The target is a proteinase inhibitor-like protein from Arecaceae, possibly a single domain of it.

Target sequence: MGGYCRRSPDPSGLACPGKMAWLELMGKTANEAVRMIEDDNRYIDNVVVVHERPPGVPSDEVQCCNRVFLIVNDQNIVVEFPYVG

Starting nanobody, numbered sequentially along the chain: QVQLVESGGGLVQAGGSLRLSCAASGRTSNIFLMAWFRQAPGKEREFVAAVDRAGSTDYADSVKGRFTISRDNAKNTVFLQMNSLKPEDTAVYYCAALSFEGRYGRLRAALYWGQGTQVTVSS

All structures and outcomes here are computed rather than measured, with each mutation judged from a model's prediction of the interface.

## Candidate 1: A35G+F100W

In the nanobody's CDR1, Ala35 grazes the target's Leu23, while Phe100 in CDR3 lies against target Leu14, Met20 and Tyr83. Predicted affinity for A35G+F100W is essentially unaltered, and the starting design remains the parent. The variant cannot be placed on the target with confidence, so there are no new contacts to interpret and little to say about either mutation.

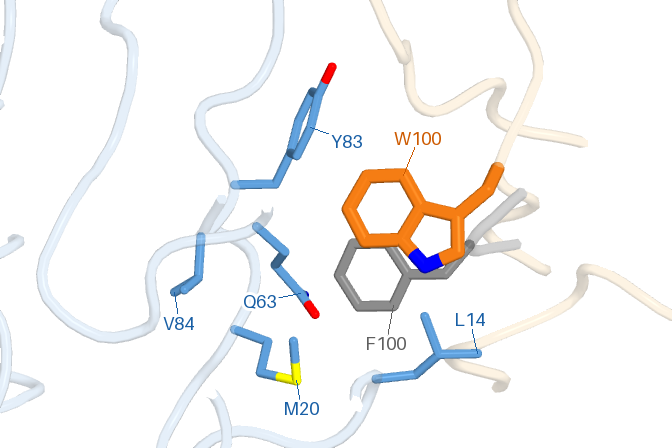
F100W near target Leu14, Met20 and Tyr83, with the old side chain in gray, the new one in orange and target residues in blue. In every panel, a dashed line is a polar contact in that particular model; the text goes by what most predictions agree on, which may be fewer bonds.

## Candidate 2: F32Y

Phe32 in CDR1 only brushes target Met20 and Ala21. For the F32Y variant, predicted affinity rises sharply, and it becomes the parent.

Tyr32 rests against both residues and hydrogen-bonds to the Met20 backbone. The added hydroxyl probably anchors a ring that was only loosely engaged. Elsewhere, binder Leu107 gains a backbone hydrogen bond to target Gln63, while binder Asn30 leaves target Leu14 and binder Ala109 loses its backbone bond to target Tyr83.

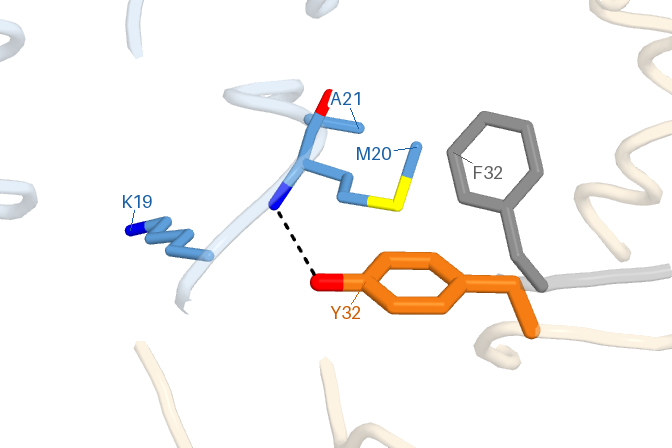
F32Y beside target Lys19, Met20 and Ala21.

## Candidate 3: Y32G

This mutation removes the side chain that now holds target Met20 and Ala21. The complex bearing Y32G is predicted to be much looser than the parent's, so Tyr32 stays. No reliable binding geometry emerges. Glycine offers neither ring nor hydroxyl, so the packing and the hydrogen bond presumably go together.

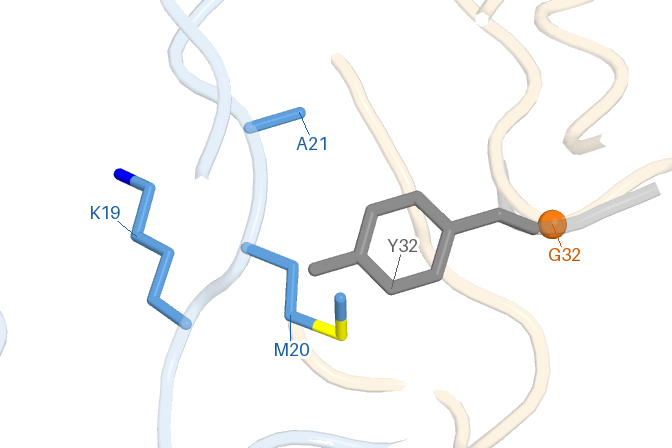
Y32G beside target Lys19, Met20 and Ala21.

## Candidate 4: Y32A+R103L

Tyr32, with its bond to target Met20, changes along with CDR3's Arg103, which skims target Leu14. In the model, Y32A+R103L seems strongly unfavorable to binding and is dropped. The variant's placement is uncertain. Losing the tyrosine could be explanation enough, though R103L is not tested separately.

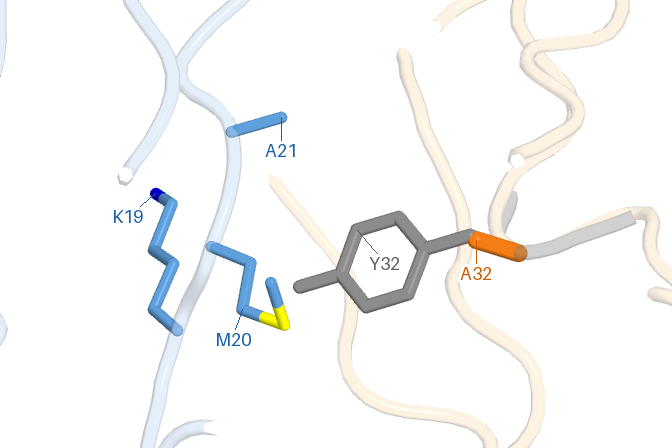
Y32A, overlaid on the parent's pose, near target Lys19, Met20 and Ala21.

## Candidate 5: A35G+L98Y+R106I+L107F

Ala35 grazes target Leu23, and in CDR3 Leu98 touches target Phe81. Arg106 lies along target Glu61, Val62, Phe69 and Gly85, hydrogen-bonding to the backbones of Glu61 and Gly85. Leu107 contacts target Leu14 and Gln63.

Predicted binding deteriorates greatly after these four mutations, and the parent is kept. With no trustworthy model of the complex, the loss cannot be assigned to any one of them.

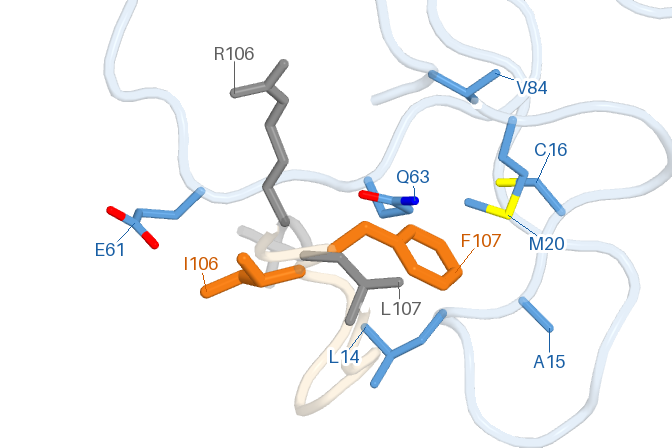
R106I and L107F, overlaid on the parent's pose, near target Leu14, Glu61 and Gln63.

## Candidate 6: Y32M

Methionine replaces the tyrosine at target Met20 and Ala21. Predicted affinity for Y32M is severely compromised, and the parent stands. The complex is again poorly defined. Hydrophobic bulk alone appears insufficient here, perhaps because a flexible thioether has neither the flat ring nor the hydrogen-bond donor.

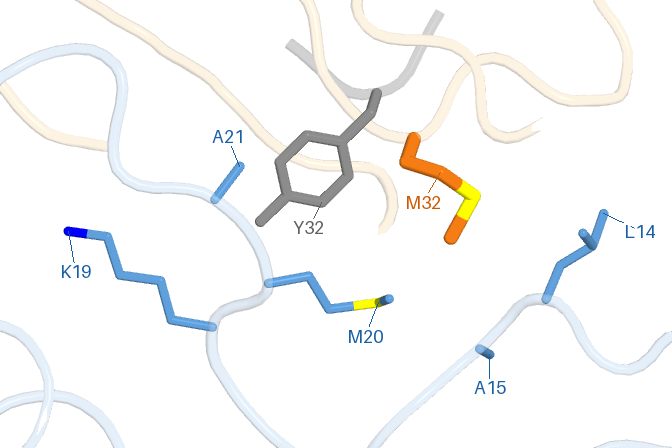
Y32M near target Leu14, Lys19, Met20 and Ala21.

## Candidate 7: F100L+R106W

Phe100 sits against target Met20 and Tyr83, and Arg106 reaches from target Glu61 to Gly85. For the F100L+R106W variant, computed affinity falls steeply, so neither mutation is kept. The model finds no convincing arrangement. The smaller leucine may underfill its patch, or tryptophan may suit the arginine's polar surroundings poorly, but this pair cannot tell us which.

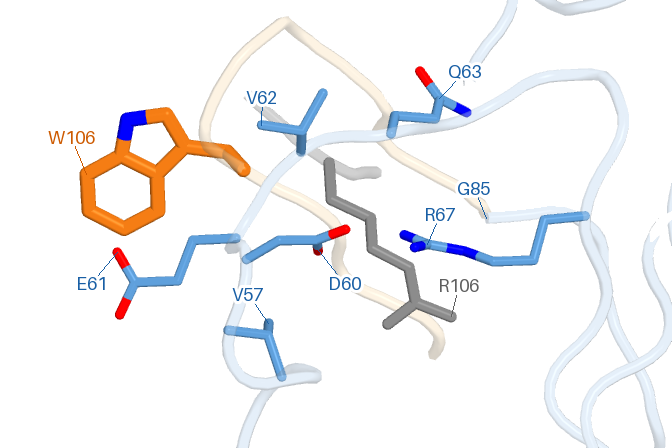
R106W near target Asp60, Glu61, Arg67 and Gly85.

## Candidate 8: L98V+A109G

Both positions are in CDR3, where Leu98 touches target Phe81 and Ala109 touches target Phe81 and Tyr83. The complex bearing L98V+A109G is predicted to be tighter, and this becomes the parent.

Val98 contacts target Leu23 as well as Phe81, and Gly109 makes a backbone hydrogen bond to target Tyr83. The loop's backbone pairing shifts, with the bond from binder Arg106 to target Glu61 giving way to one from binder Gly105 to target Gln63. Binder Phe37 and Tyr104 pick up target Met26 and Glu61, respectively, while binder Phe47 and Asp58 lose packing with target Leu23 and Glu24. The smaller side chains may let CDR3 settle more comfortably, though the credit belongs to the pair.

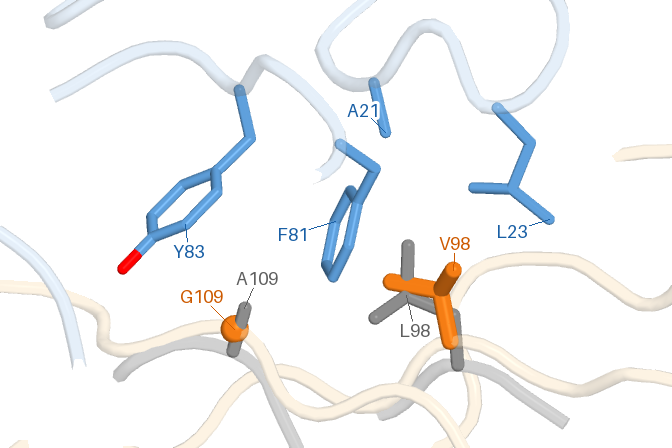
L98V and A109G near target Leu23, Phe81 and Tyr83.

## Candidate 9: A35P+R108K

Ala35 is at the edge of target Leu23, and CDR3's Arg108 hydrogen-bonds to target Ser59. It seems from the prediction that A35P+R108K is unfavorable to binding, and the parent is retained.

Pro35 meets target Leu23, but binder Leu33 loses it. Lys108 gives up the Ser59 bond and only brushes target Tyr83. Binder Gly105 and Tyr104 also lose their partners. Proline may distort the backbone, or lysine may lack the arginine's reach.

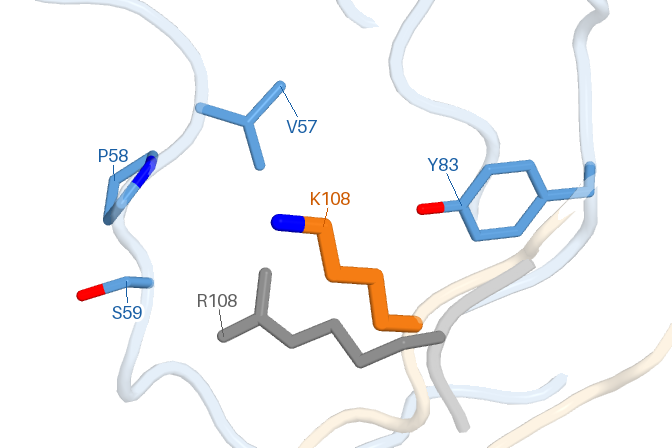
R108K near target Pro58, Ser59 and Tyr83.

## Candidate 10: Y32F

This reversion removes only the hydroxyl from the tyrosine bonded to target Met20. Modelled binding deteriorates badly after Y32F, and Tyr32 remains.

Phe32 keeps no steady contact with the target, and CDR3 slips back to its earlier pairing with target Glu61, losing the Gly105 bond to target Gln63. Together with candidate 2, this strongly suggests that the hydroxyl holds the ring in place.

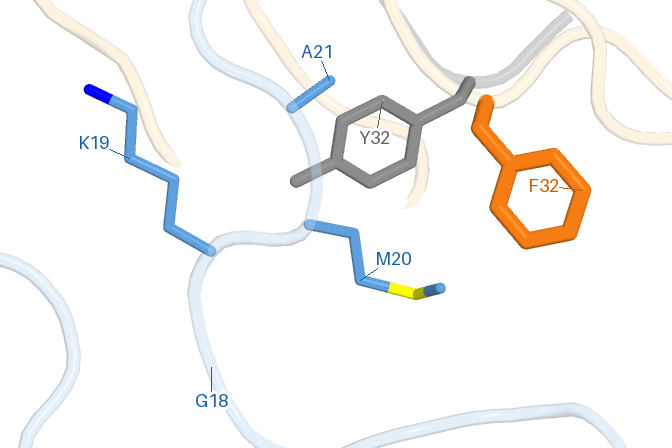
Y32F beside target Gly18, Lys19, Met20 and Ala21.

## Candidate 11: L33T+A110S

Leu33 in CDR1 leans on target Leu23, and Ala110 in CDR3 lies just within reach of target Phe81. Predicted affinity for L33T+A110S is about unaltered, so the parent does not change. Thr33 still meets Leu23, plausibly through its methyl group, and Ser110 is as peripheral as the alanine.

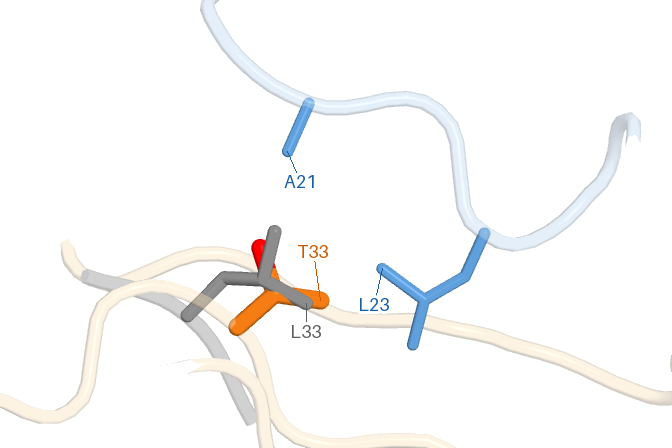
L33T beside target Ala21 and Leu23.

## Candidate 12: R106T

In this parent, Arg106 forms a salt bridge with target Asp60, hydrogen-bonds to the backbone of target Gly85 and lies along Glu61 and Gln63, despite the target's like-charged Arg67 nearby. For the R106T variant, predicted affinity falls a long way, and the arginine is kept.

Thr106 hardly reaches Asp60 or Glu61, and binder Leu107 loses both its contact with target Leu14 and its bond to Gln63. The arginine's length and charge probably secure this whole stretch of CDR3, which also fits the results with isoleucine and tryptophan.

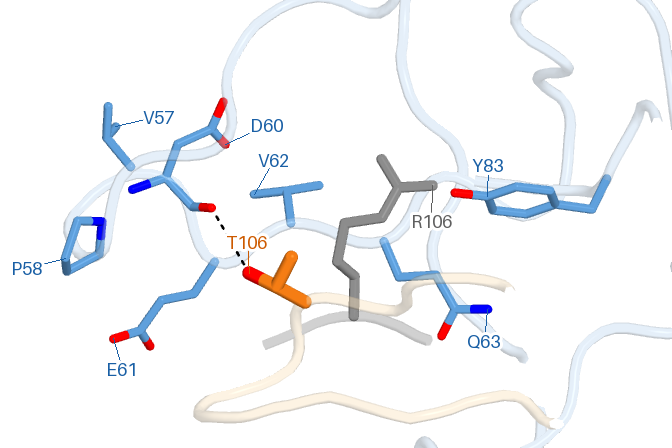
R106T near target Asp60, Glu61 and Gln63.

## Candidate 13: A35L+Y104F

Ala35 grazes target Leu23, and CDR3's Tyr104 rests on target Glu61. The complex bearing A35L+Y104F is expected to be looser, so the parent stays.

Leu35 reaches Leu23, but binder Leu33 loses it, and binder Phe37 and Leu111 both lose target Met26. Phe104 largely withdraws from Glu61. As with proline, extra bulk at 35 may displace neighboring contacts, although neither mutation is isolated.

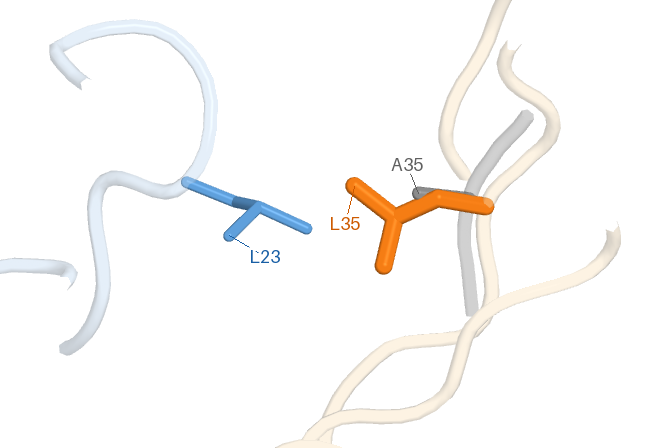
A35L beside target Leu23.

## Candidate 14: F100V+G105T+G109S+L111S

All four positions are in CDR3. Phe100 contacts target Met20 and Tyr83, Gly105 and Gly109 make backbone bonds to target Gln63 and Tyr83, and Leu111 covers target Leu23, Met26 and Phe81.

The combination seems highly unfavorable to predicted binding and is discarded. Its position on the target is unresolved. Shrinking two hydrophobic residues while constraining two glycines could each do harm, and their effects cannot be separated.

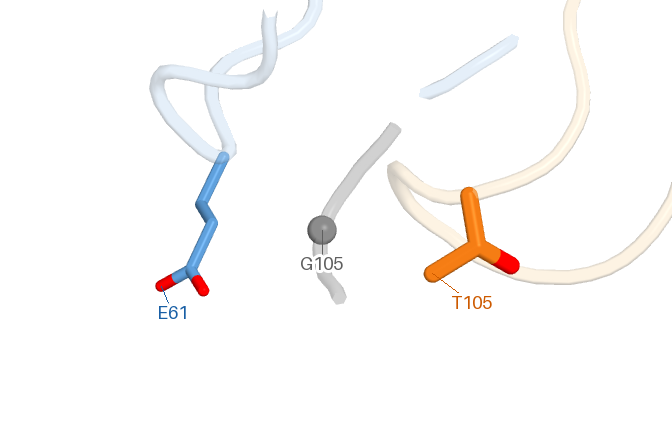
G105T, overlaid on the parent's pose, near target Glu61.

## Candidate 15: L107R

Leu107 lies against target Leu14 and Gln63, with a backbone bond to the latter. Predicted binding deteriorates after L107R, and the leucine stays.

Arg107 keeps the Gln63 bond, touches target Met20 and adds hydrogen bonds to the backbones of target Leu14 and Val84. However, the hydrophobic contact with Leu14 goes, and binder Tyr104 and Arg106 lose packing with target Glu61 and Gln63. The new bonds may not repay the cost of desolvating a charge and disturbing the loop.

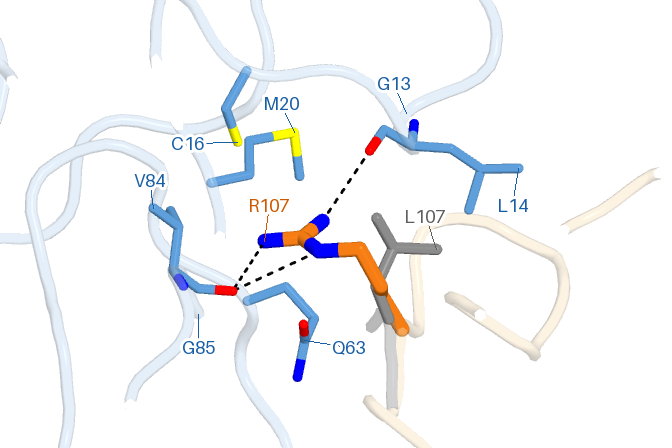
L107R near target Leu14, Met20, Gln63 and Val84.

## Candidate 16: Y32Q+A35L+Y104I+G105N

Tyr32 holds target Met20 and Ala21, Ala35 borders target Leu23, Tyr104 touches target Glu61, and Gly105 pairs with the target's Gln63 backbone. Predicted affinity for this variant is heavily compromised, and the parent is unchanged. No dependable complex is obtained. Every replacement of Tyr32 so far has fared poorly, making Y32Q a suspect, but the other mutations may contribute.

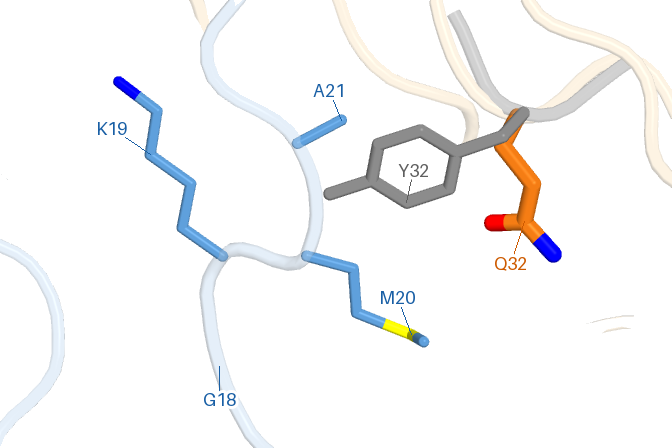
Y32Q, overlaid on the parent's pose, near target Lys19, Met20 and Ala21.

## Candidate 17: D58T+G102P+Y104G+A110S

Asp58 in CDR2 forms a salt bridge with target Lys19 but also sits near the like-charged target Glu24. Gly102 in CDR3 skims target Leu14, Tyr104 rests on target Glu61, and Ala110 grazes target Phe81. For this variant, predicted affinity rises, and it becomes the parent.

Thr58 lies against Glu24, Pro102 meets Leu14, and framework Phe47 regains target Leu23. Gly104 makes little contact with Glu61, and Ser110 remains marginal. Relief of charge repulsion and a stiffer, more hydrophobic residue at 102 are both plausible contributors, though neither is isolated. The Lys19 salt bridge and the Tyr104 ring appear dispensable in this combination.

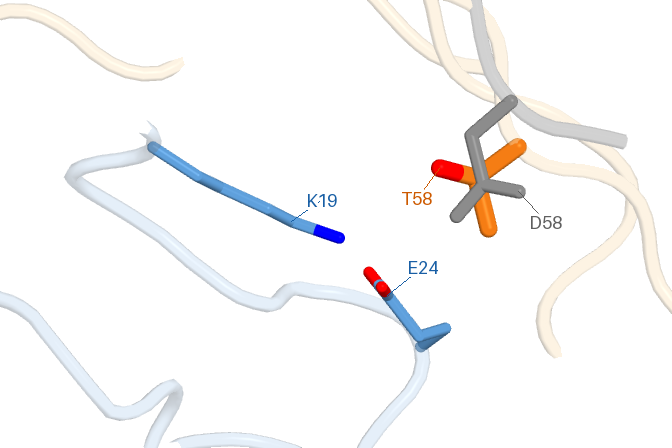
D58T beside target Lys19 and Glu24.

## Candidate 18: S110Y

Ser110 makes only glancing contact with target Phe81. The complex bearing S110Y is predicted to be about as tight as the parent's, and the serine is kept. Tyr110 engages Phe81 no more closely, suggesting that this side chain lies mostly outside the interface.

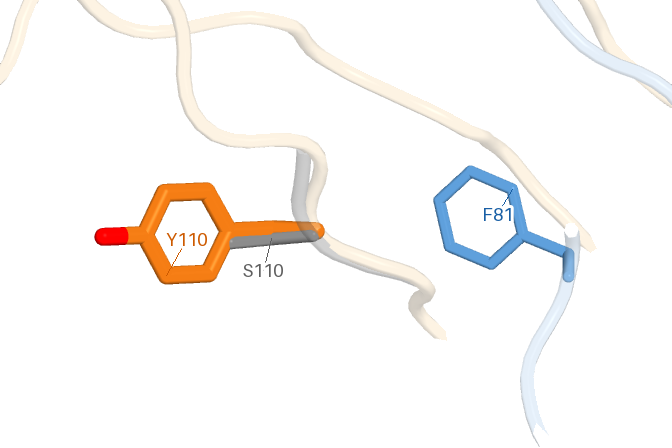
S110Y beside target Phe81.

## The resulting design

Candidate 17 is the best overall, carrying F32Y+D58T+L98V+G102P+Y104G+A109G+A110S. It is predicted to bind far better than the starting nanobody, with a confidently modelled interface.

Final sequence: QVQLVESGGGLVQAGGSLRLSCAASGRTSNIYLMAWFRQAPGKEREFVAAVDRAGSTTYADSVKGRFTISRDNAKNTVFLQMNSLKPEDTAVYYCAAVSFEPRGGRLRGSLYWGQGTQVTVSS

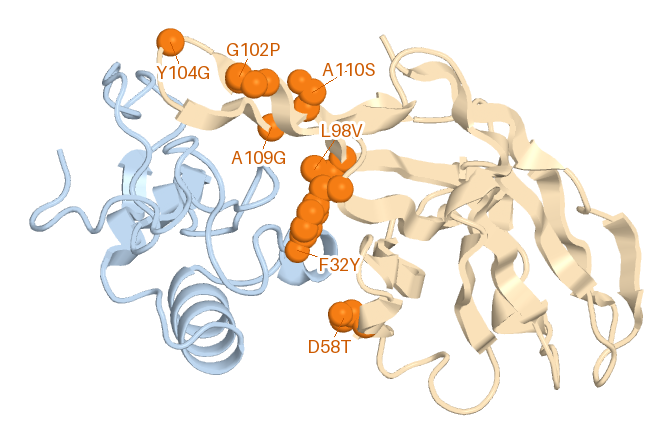
The final complex, with the target in pale blue, the nanobody in pale orange and the side chains that differ from the start as orange spheres.

## What this target wants

The predictions most clearly favor two binder side chains. One is tyrosine at 32, with its ring on target Met20 and Ala21 and its hydroxyl available to the Met20 backbone. The other is arginine at 106, long enough to pair with target Asp60 and reach Gly85.

Around these, they favor hydrophobic coverage. Binder Leu33, Phe37, Phe47, Val98 and Leu111 share the target's Leu23, Met26 and Phe81 patch, Phe100 covers target Met20 and Tyr83, and Pro102 and Leu107 meet target Leu14. Binder Gly105, Leu107 and Gly109 supply backbone bonds to target Gln63 and Tyr83. Small residues at 35, 98 and 109 and a neutral one at 58, facing target Glu24, also look preferable, though that evidence comes from combined mutations. Position 110 appears tolerant.

The predictions argue against losing the Tyr32 hydroxyl, replacing Arg106, putting arginine at 107 and, less certainly, adding bulk at 35. A mutation's new contacts need to be weighed against those its neighbors lose.